# Mutating a minibinder against a Flavobacterium DUF1810 protein

The target is a DUF1810 domain-containing protein from Flavobacterium.

Target sequence: MHSNIALEKYLQAQENTYLQALSEIKAGKKQSHWIWFIFPTIASRFAPTEYNIKYALQSKQEAIDYLNHPILGQRLIEVTTELFKSPTTNIQDIFPKPDIKKIKACMTLFYKIAPEIDMFQKVIIKYFLAEFDQTTMQLVDNL

Starting binder sequence: SPLSPEDREAARQLRELIDAGQLDRAAELLARLAPDYAGIAPALAQKYKGDPERLVRIFRVPRQ

Predicted structure:
């Protein structure tokens, strides 16, 4: 599919890491490096470092394409569901602080584009007391 | 969107408890409305005590 060339980098990055990321979230503690391509964020939300640039979704449409992708979208919903199910209510038990900001931004982005999928909002309620990432909201509206 | 009659009654009960200084009891009511969020109900009640309709709307999401 011509529109999915931009998404191949996520499939490649996830090929050897998705099951480990899922396992670490189920165990309640991130222990390896996968935040950028398991919980992608909108372009310009974070500082222009190599991985922030490489794995940023460039537009609202690219985020829609990611979520509609038969593998990537299904994985995002699955890993988000397991994050919600964690017995802790303190997200600092699971993620280091820089990653927490990426979780909030990612959940906000996908809630913005697909509010009918309740799991993104449920993570925002559980771990962020129903506060969305306003910077992501603004960026999605402007891109 | 407007609250259902049941949700409007819950909001009135939350306001009454909050106005009476009974935030712990307000949090217990919130936890009963949405057991999935019971562990954060005290924090939500404290944060949104000025807006009982918002509190009910937050917990309504898990029931959808």
């Amino acid at each position: 599919m011509h529109s999915n060339i931009a998404l191949e980098k996520y499939l490649q990055a996830q090929e050897n890491t998705y099951l480990q990321a899922l396992s670490e979230i189920k165990a309640g503690k991130k222990q390896s490096h996968w935040i950028w391509f398991i919980f992608p964020t909108i372009a310009s939300r974070f500082a222009p470092t190599e991985y922030n640039i490489k794995y940023a979704l460039q537009s609202k449409q690219e985020a829609i394409d990611y979520l509609n992708h038969p593998i990537l979208g299904q994985r995002l919903i699955e890993v988000t569901t397991e994050l919600f199910k964690s017995p802790t209510t303190n997200i600092q038990d699971i993620f280091p602080k820089p990653d927490i900001k990426k979780i909030k931004a990612c959940m906000t982005l996908f809630y913005k584009i697909a509010p009918e999928i309740d799991m993104f909002q449920k993570v925002i309620i559980k771990y962020f007391l129903a506060e969305f990432d306003q910077t992501t909201m603004q960026l999605v509206d402007n891109l | 969107s407007p609250l259902s009659p049941e949700d409007r009654e819950a909001a009135r009960q939350l306001r009454e408890l909050i106005d009476a200084g009974q935030l712990d009891r307000a949090a217990e009511l919130l936890a009963r409305l949405a057991p999935d969020y019971a562990g954060i109900a005290p924090a939500l009640a404290q944060k949104y005590k000025g807006d009982p309709e918002r509190l009910v709307r937050i917990f309504r999401v898990p029931r959808q």

All structures and binding effects here, however plausible, are computed predictions rather than measurements.

## Y to H at position 37, Y to F at position 48

If these mutations are applied to the starting binder, predicted binding falls sharply. The binder's loop residue Y37 lies against target F84, I125 and K126; histidine trades K126 for K122. In helix 3, phenylalanine touches target A130 but, lacking a hydroxyl, loses Y48's hydrogen bond to the target's L129 backbone. Either change could be responsible. The starting design remains the incumbent.

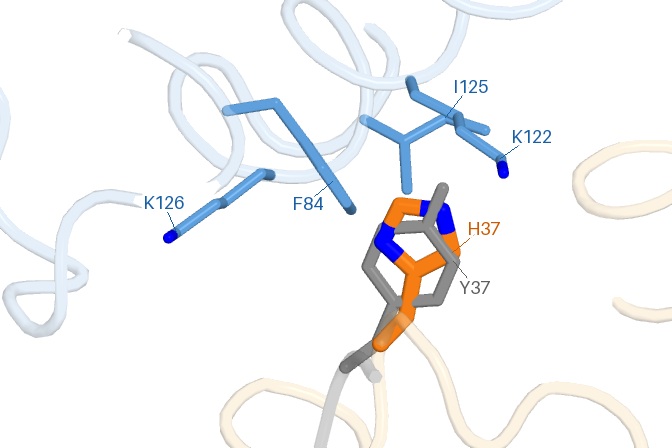
Y to H at position 37, with the old side chain gray, the new one orange, and target F84, K122, I125 and K126 blue. In every panel, a dashed line is a polar contact in that particular model; the description keeps to bonds found in a majority of the models.

## I to R at position 40, R to M at position 54

This pair counts as a predicted loss for binding. The binder's loop residue I40 contacts target T89, I125, K126 and L129. Arginine adds hydrogen bonds to the T89 and K126 backbones but leaves I125, perhaps a poor exchange for hydrophobic packing. In helix 4, position 54 loses only a glancing contact with target A130. Neither mutation is kept.

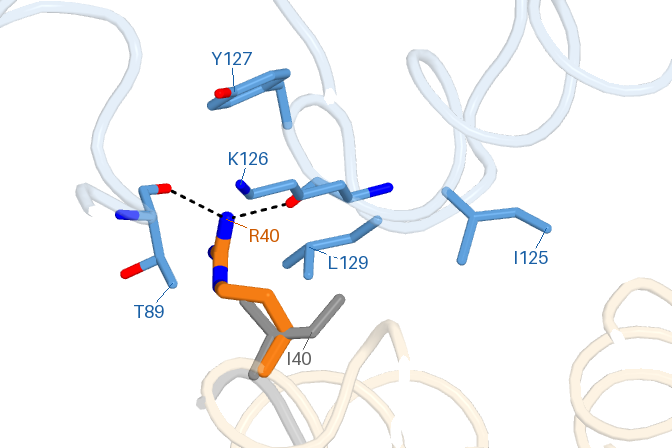
I to R at position 40, with target T89, I125, K126 and L129.

## Y to E at position 37, R to Y at position 54

What happens to predicted binding here is a steep drop. The candidate has no reliable modelled pose, so its contacts are unknown. Replacing an aromatic ring with a charge beside target F84 and I125 plausibly costs more than changing the binder's peripheral R54.

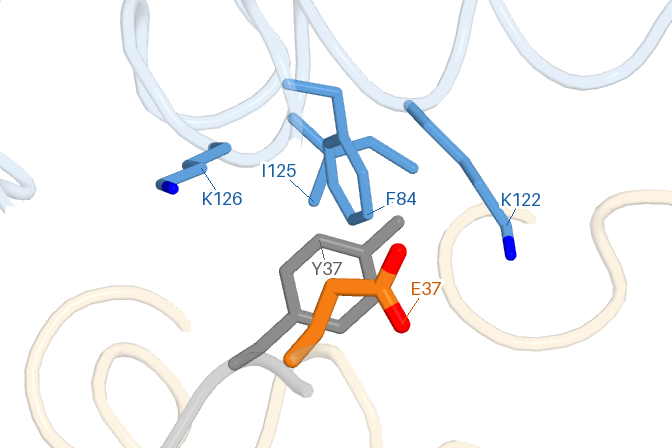
Y to E at position 37, with target F84, K122, I125 and K126.

## D to A at position 36, I to F at position 40

Carrying these loop mutations, the binder is predicted to be severely impaired relative to the incumbent. It cannot be placed confidently on the target. Alanine cannot make D36's salt bridge to target K122, and phenylalanine may be too bulky between target T89 and L129.

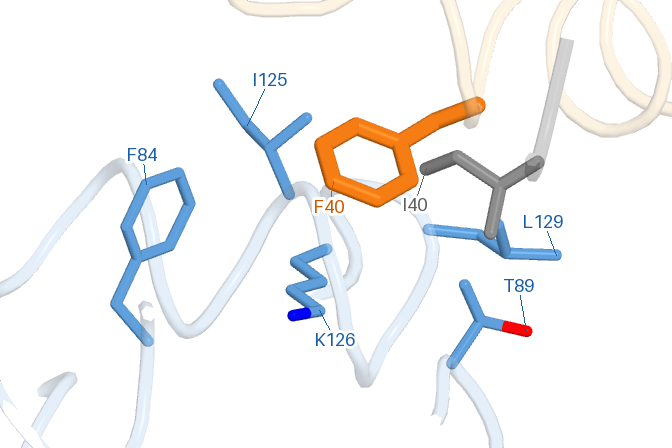
I to F at position 40, with target T89, I125, K126 and L129.

## D to E at position 36, P to M at position 62

After these mutations, the binder is expected to bind more tightly. P62, in its helix 4, only grazes target K122, whereas methionine reaches F84, K122, I125 and K126. Its flexible, nonpolar chain suits both hydrophobic residues and lysine stems. That gain may outweigh the losses: binder E36 drops the salt bridge, Y37 leaves target I125, and I40 leaves target I125 and K126. This candidate becomes the incumbent.

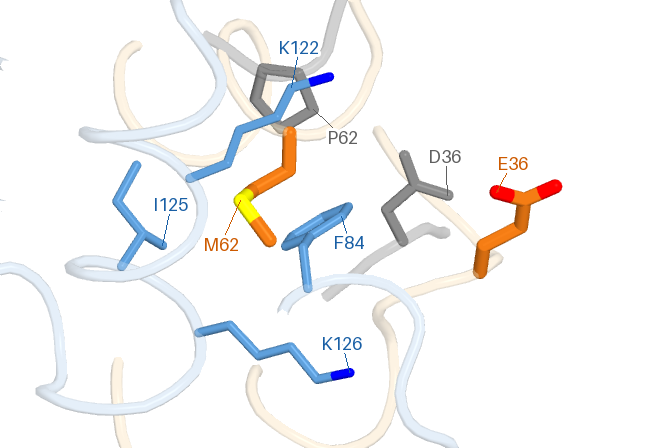
P to M at position 62 and D to E at position 36, with target F84, K122, I125 and K126.

## Q to R at position 64

This mutation earns the verdict of a better predicted binder. The binder's terminal residue keeps its backbone hydrogen bond to target K122, and its new positive charge forms a salt bridge with target D118, the likely source of the gain. R64 is carried forward.

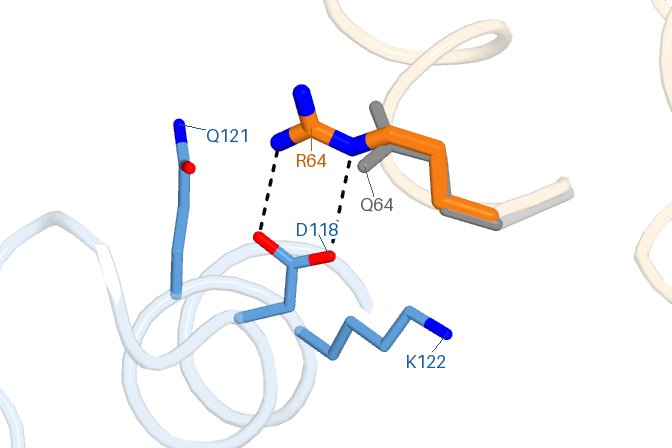
Q to R at position 64, with target D118, Q121 and K122.

## K to E at position 47

If this mutation is applied, predicted binding stays about flat. The binder's K47, in helix 3, rests on target L129 and forms a salt bridge with E131; glutamate merely brushes L129. The bridge apparently contributes little, and the incumbent keeps K47.

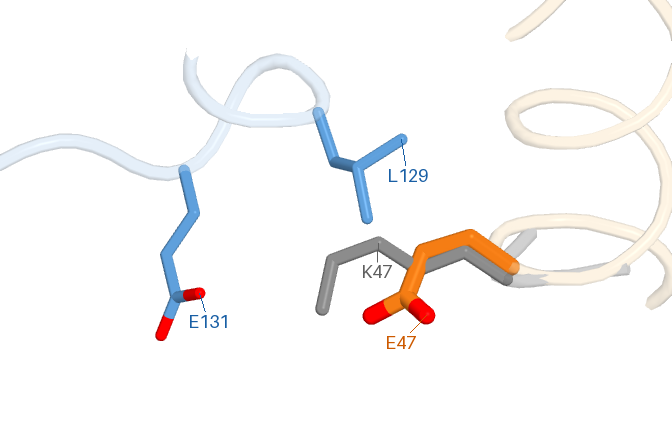
K to E at position 47, with target L129 and E131.

## L to I at position 44, M to Q at position 62

This candidate can be called a predicted loser. Binder position 44 still contacts target L129, but polar Q62 abandons methionine's patch and only skims target D118. Binder R64 also loses its backbone hydrogen bond. The return of E36's salt bridge, and of Y37 and I40 to target I125, apparently cannot compensate.

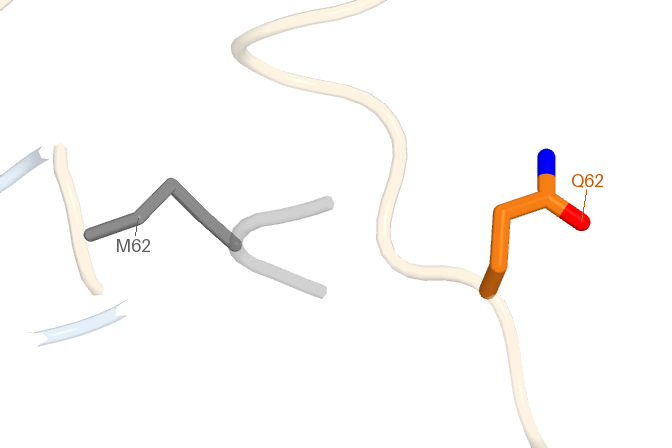
M to Q at position 62, with the old binder overlaid on the new pose and no target residue near enough to draw.

## A to L at position 43, L to Q at position 44

What this pair does to predicted binding is lower it. Both helix 3 positions retain contact with target L129, and glutamine adds a hydrogen bond to the target's I125 backbone, while binder I40 loses target T89. Burying an amide or crowding position 43 might explain the decline.

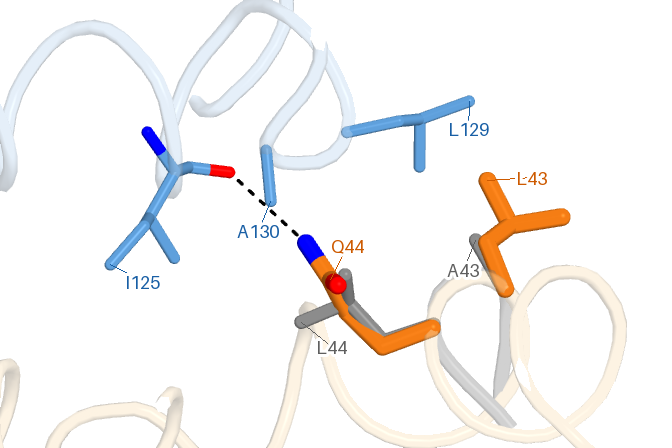
L to Q at position 44 and A to L at position 43, with target I125, L129 and A130.

## A to E at position 11, I to L at position 58

Carrying these mutations, the binder improves on the incumbent in predicted binding. Position 11, in helix 1, makes no lasting target contact, and L58, in helix 4, meets target I125 and A130 as isoleucine does. Elsewhere, binder E36 gains target F84 and Y37 gains target I125 and K126, while M62 loses target F84 and K122. Repacking may help, but the contacts give no clear explanation. Both mutations are carried forward.

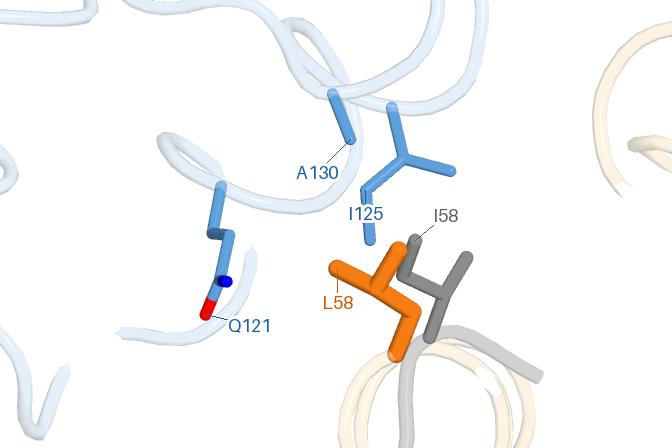
I to L at position 58, with target Q121, I125 and A130.

## E to A at position 36

The prediction marks this as a roughly neutral change. Either loop side chain touches target F84, suggesting that the contact needs no carboxylate. The incumbent keeps E36.

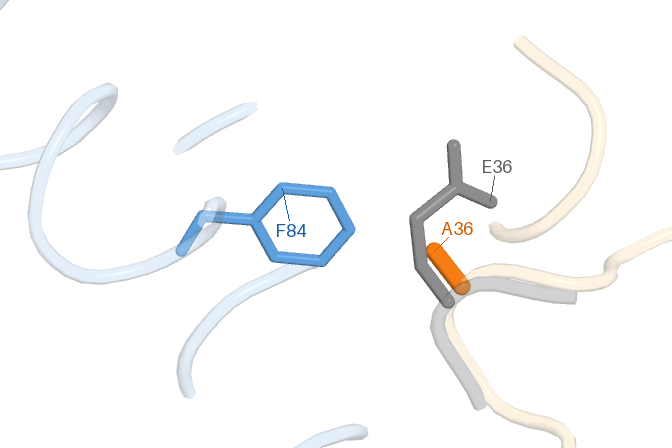
E to A at position 36, with target F84.

## V to S at position 61, R to A at position 64

If both are applied, predicted binding plunges. The binder's V61, in helix 4, sits against target Q121 and I125, which serine hardly reaches. A64 loses the salt bridge to target D118 and the backbone hydrogen bond to K122. Both sites may contribute, despite new contacts from binder positions 36, 37 and 40.

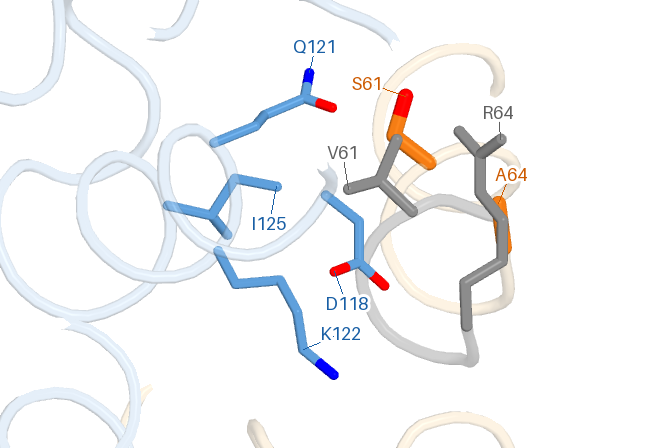
V to S at position 61 and R to A at position 64, with target D118, Q121, K122 and I125.

## Y to D at position 37, K to Y at position 47

This pair ranks as a heavy predicted loss. No dependable pose emerges. Since binder position 47 tolerates losing its salt bridge, the likelier cause is a short, charged aspartate replacing the ring against target F84 and I125.

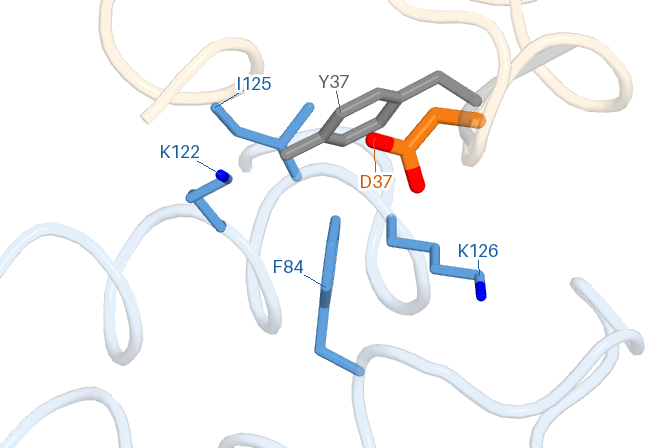
Y to D at position 37, overlaid on the incumbent's pose, with target F84, K122, I125 and K126.

## Y to I at position 37, I to Y at position 40

What follows this swap is a large fall in predicted binding. Binder I37 loses target F84, Y40 exchanges target T89 for Y127, and Y48 leaves target A130, although M62 regains target F84 and K122. The loop keeps its composition, so the placement of each shape seems to matter.

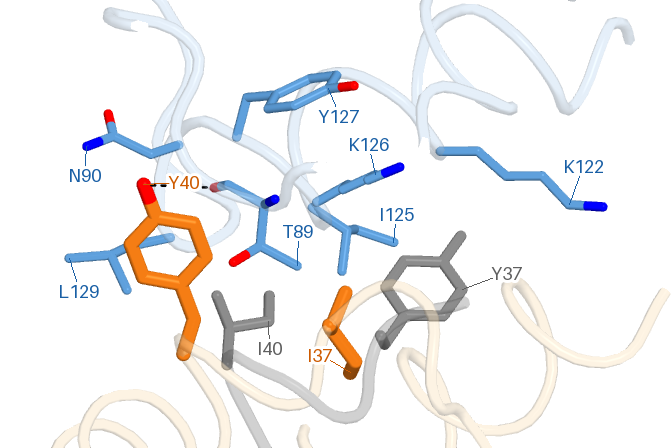
I to Y at position 40 and Y to I at position 37, with target T89, I125, K126, Y127 and L129.

## Y to W at position 37

After this mutation, the binder is expected to bind more loosely. Tryptophan retains target F84, I125 and K126 and adds K122, while binder I40 gains target I125. These contacts do not explain the decline; the larger ring may fit less comfortably. Y37 stays.

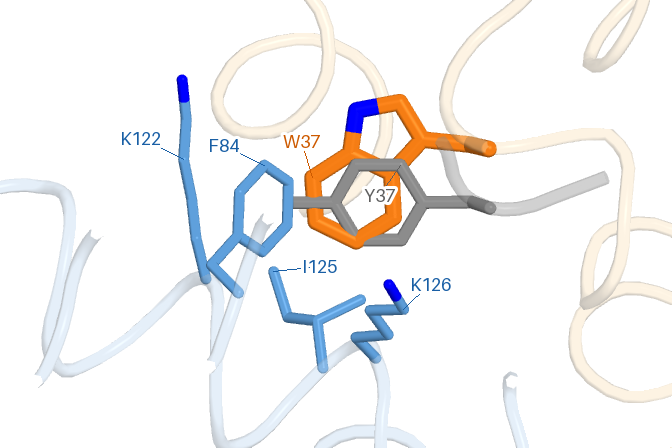
Y to W at position 37, with target F84, K122, I125 and K126.

## L to V at position 58

The computed verdict is a roughly neutral change. The shorter valine keeps target I125, but both it and binder Y48 lose their packing against target A130, which therefore seems dispensable. The incumbent keeps L58.

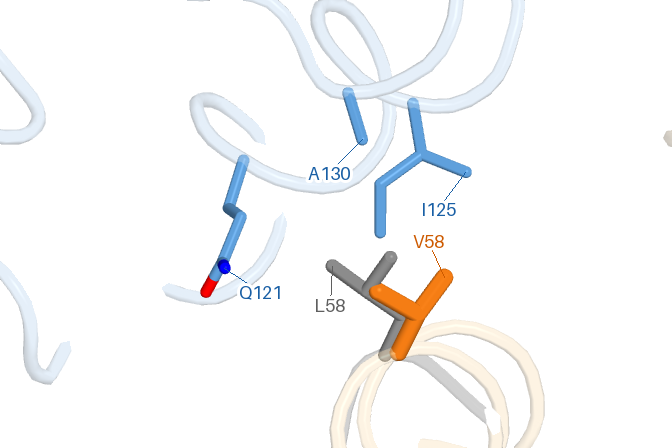
L to V at position 58, with target Q121, I125 and A130.

## The final design and what the target favors

The best design combines A to E at position 11, D to E at position 36, I to L at position 58, P to M at position 62 and Q to R at position 64. It is predicted to bind far better than the start, with a confidently modelled interface.

Final binder sequence: SPLSPEDREAERQLRELIDAGQLDRAAELLARLAPEYAGIAPALAQKYKGDPERLVRLFRVMRR

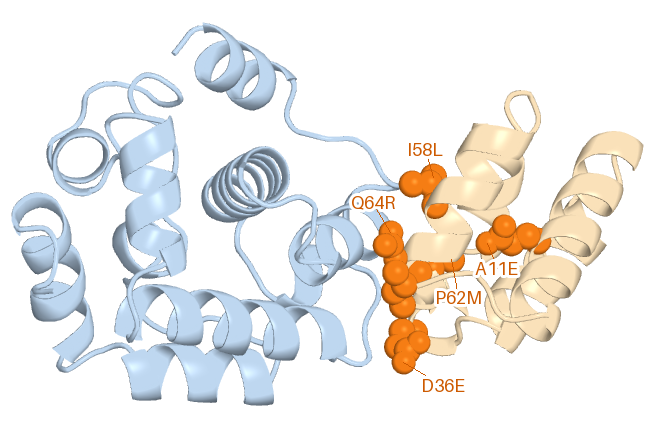
The final complex, with the target pale blue, the binder pale orange, and mutated side chains as orange spheres.

The predictions favor nonpolar coverage of target F84, I125 and L129. On the binder, that means tyrosine at 37, isoleucine at 40, alanine at 43, aliphatic residues at 44, 58 and 61, and methionine at 62. Among polar contacts, arginine at 64 opposite target D118 has the clearest support, while binder Y48 supplies a hydrogen bond to the target's L129 backbone. The charges at binder positions 36 and 47 appear optional.

The predictions discourage replacing binder Y37, even with another aromatic, enlarging position 40, or making positions 44, 61 and 62 polar. Apart from tryptophan at 37, these cautions rest on paired mutations, so each individual effect remains an inference.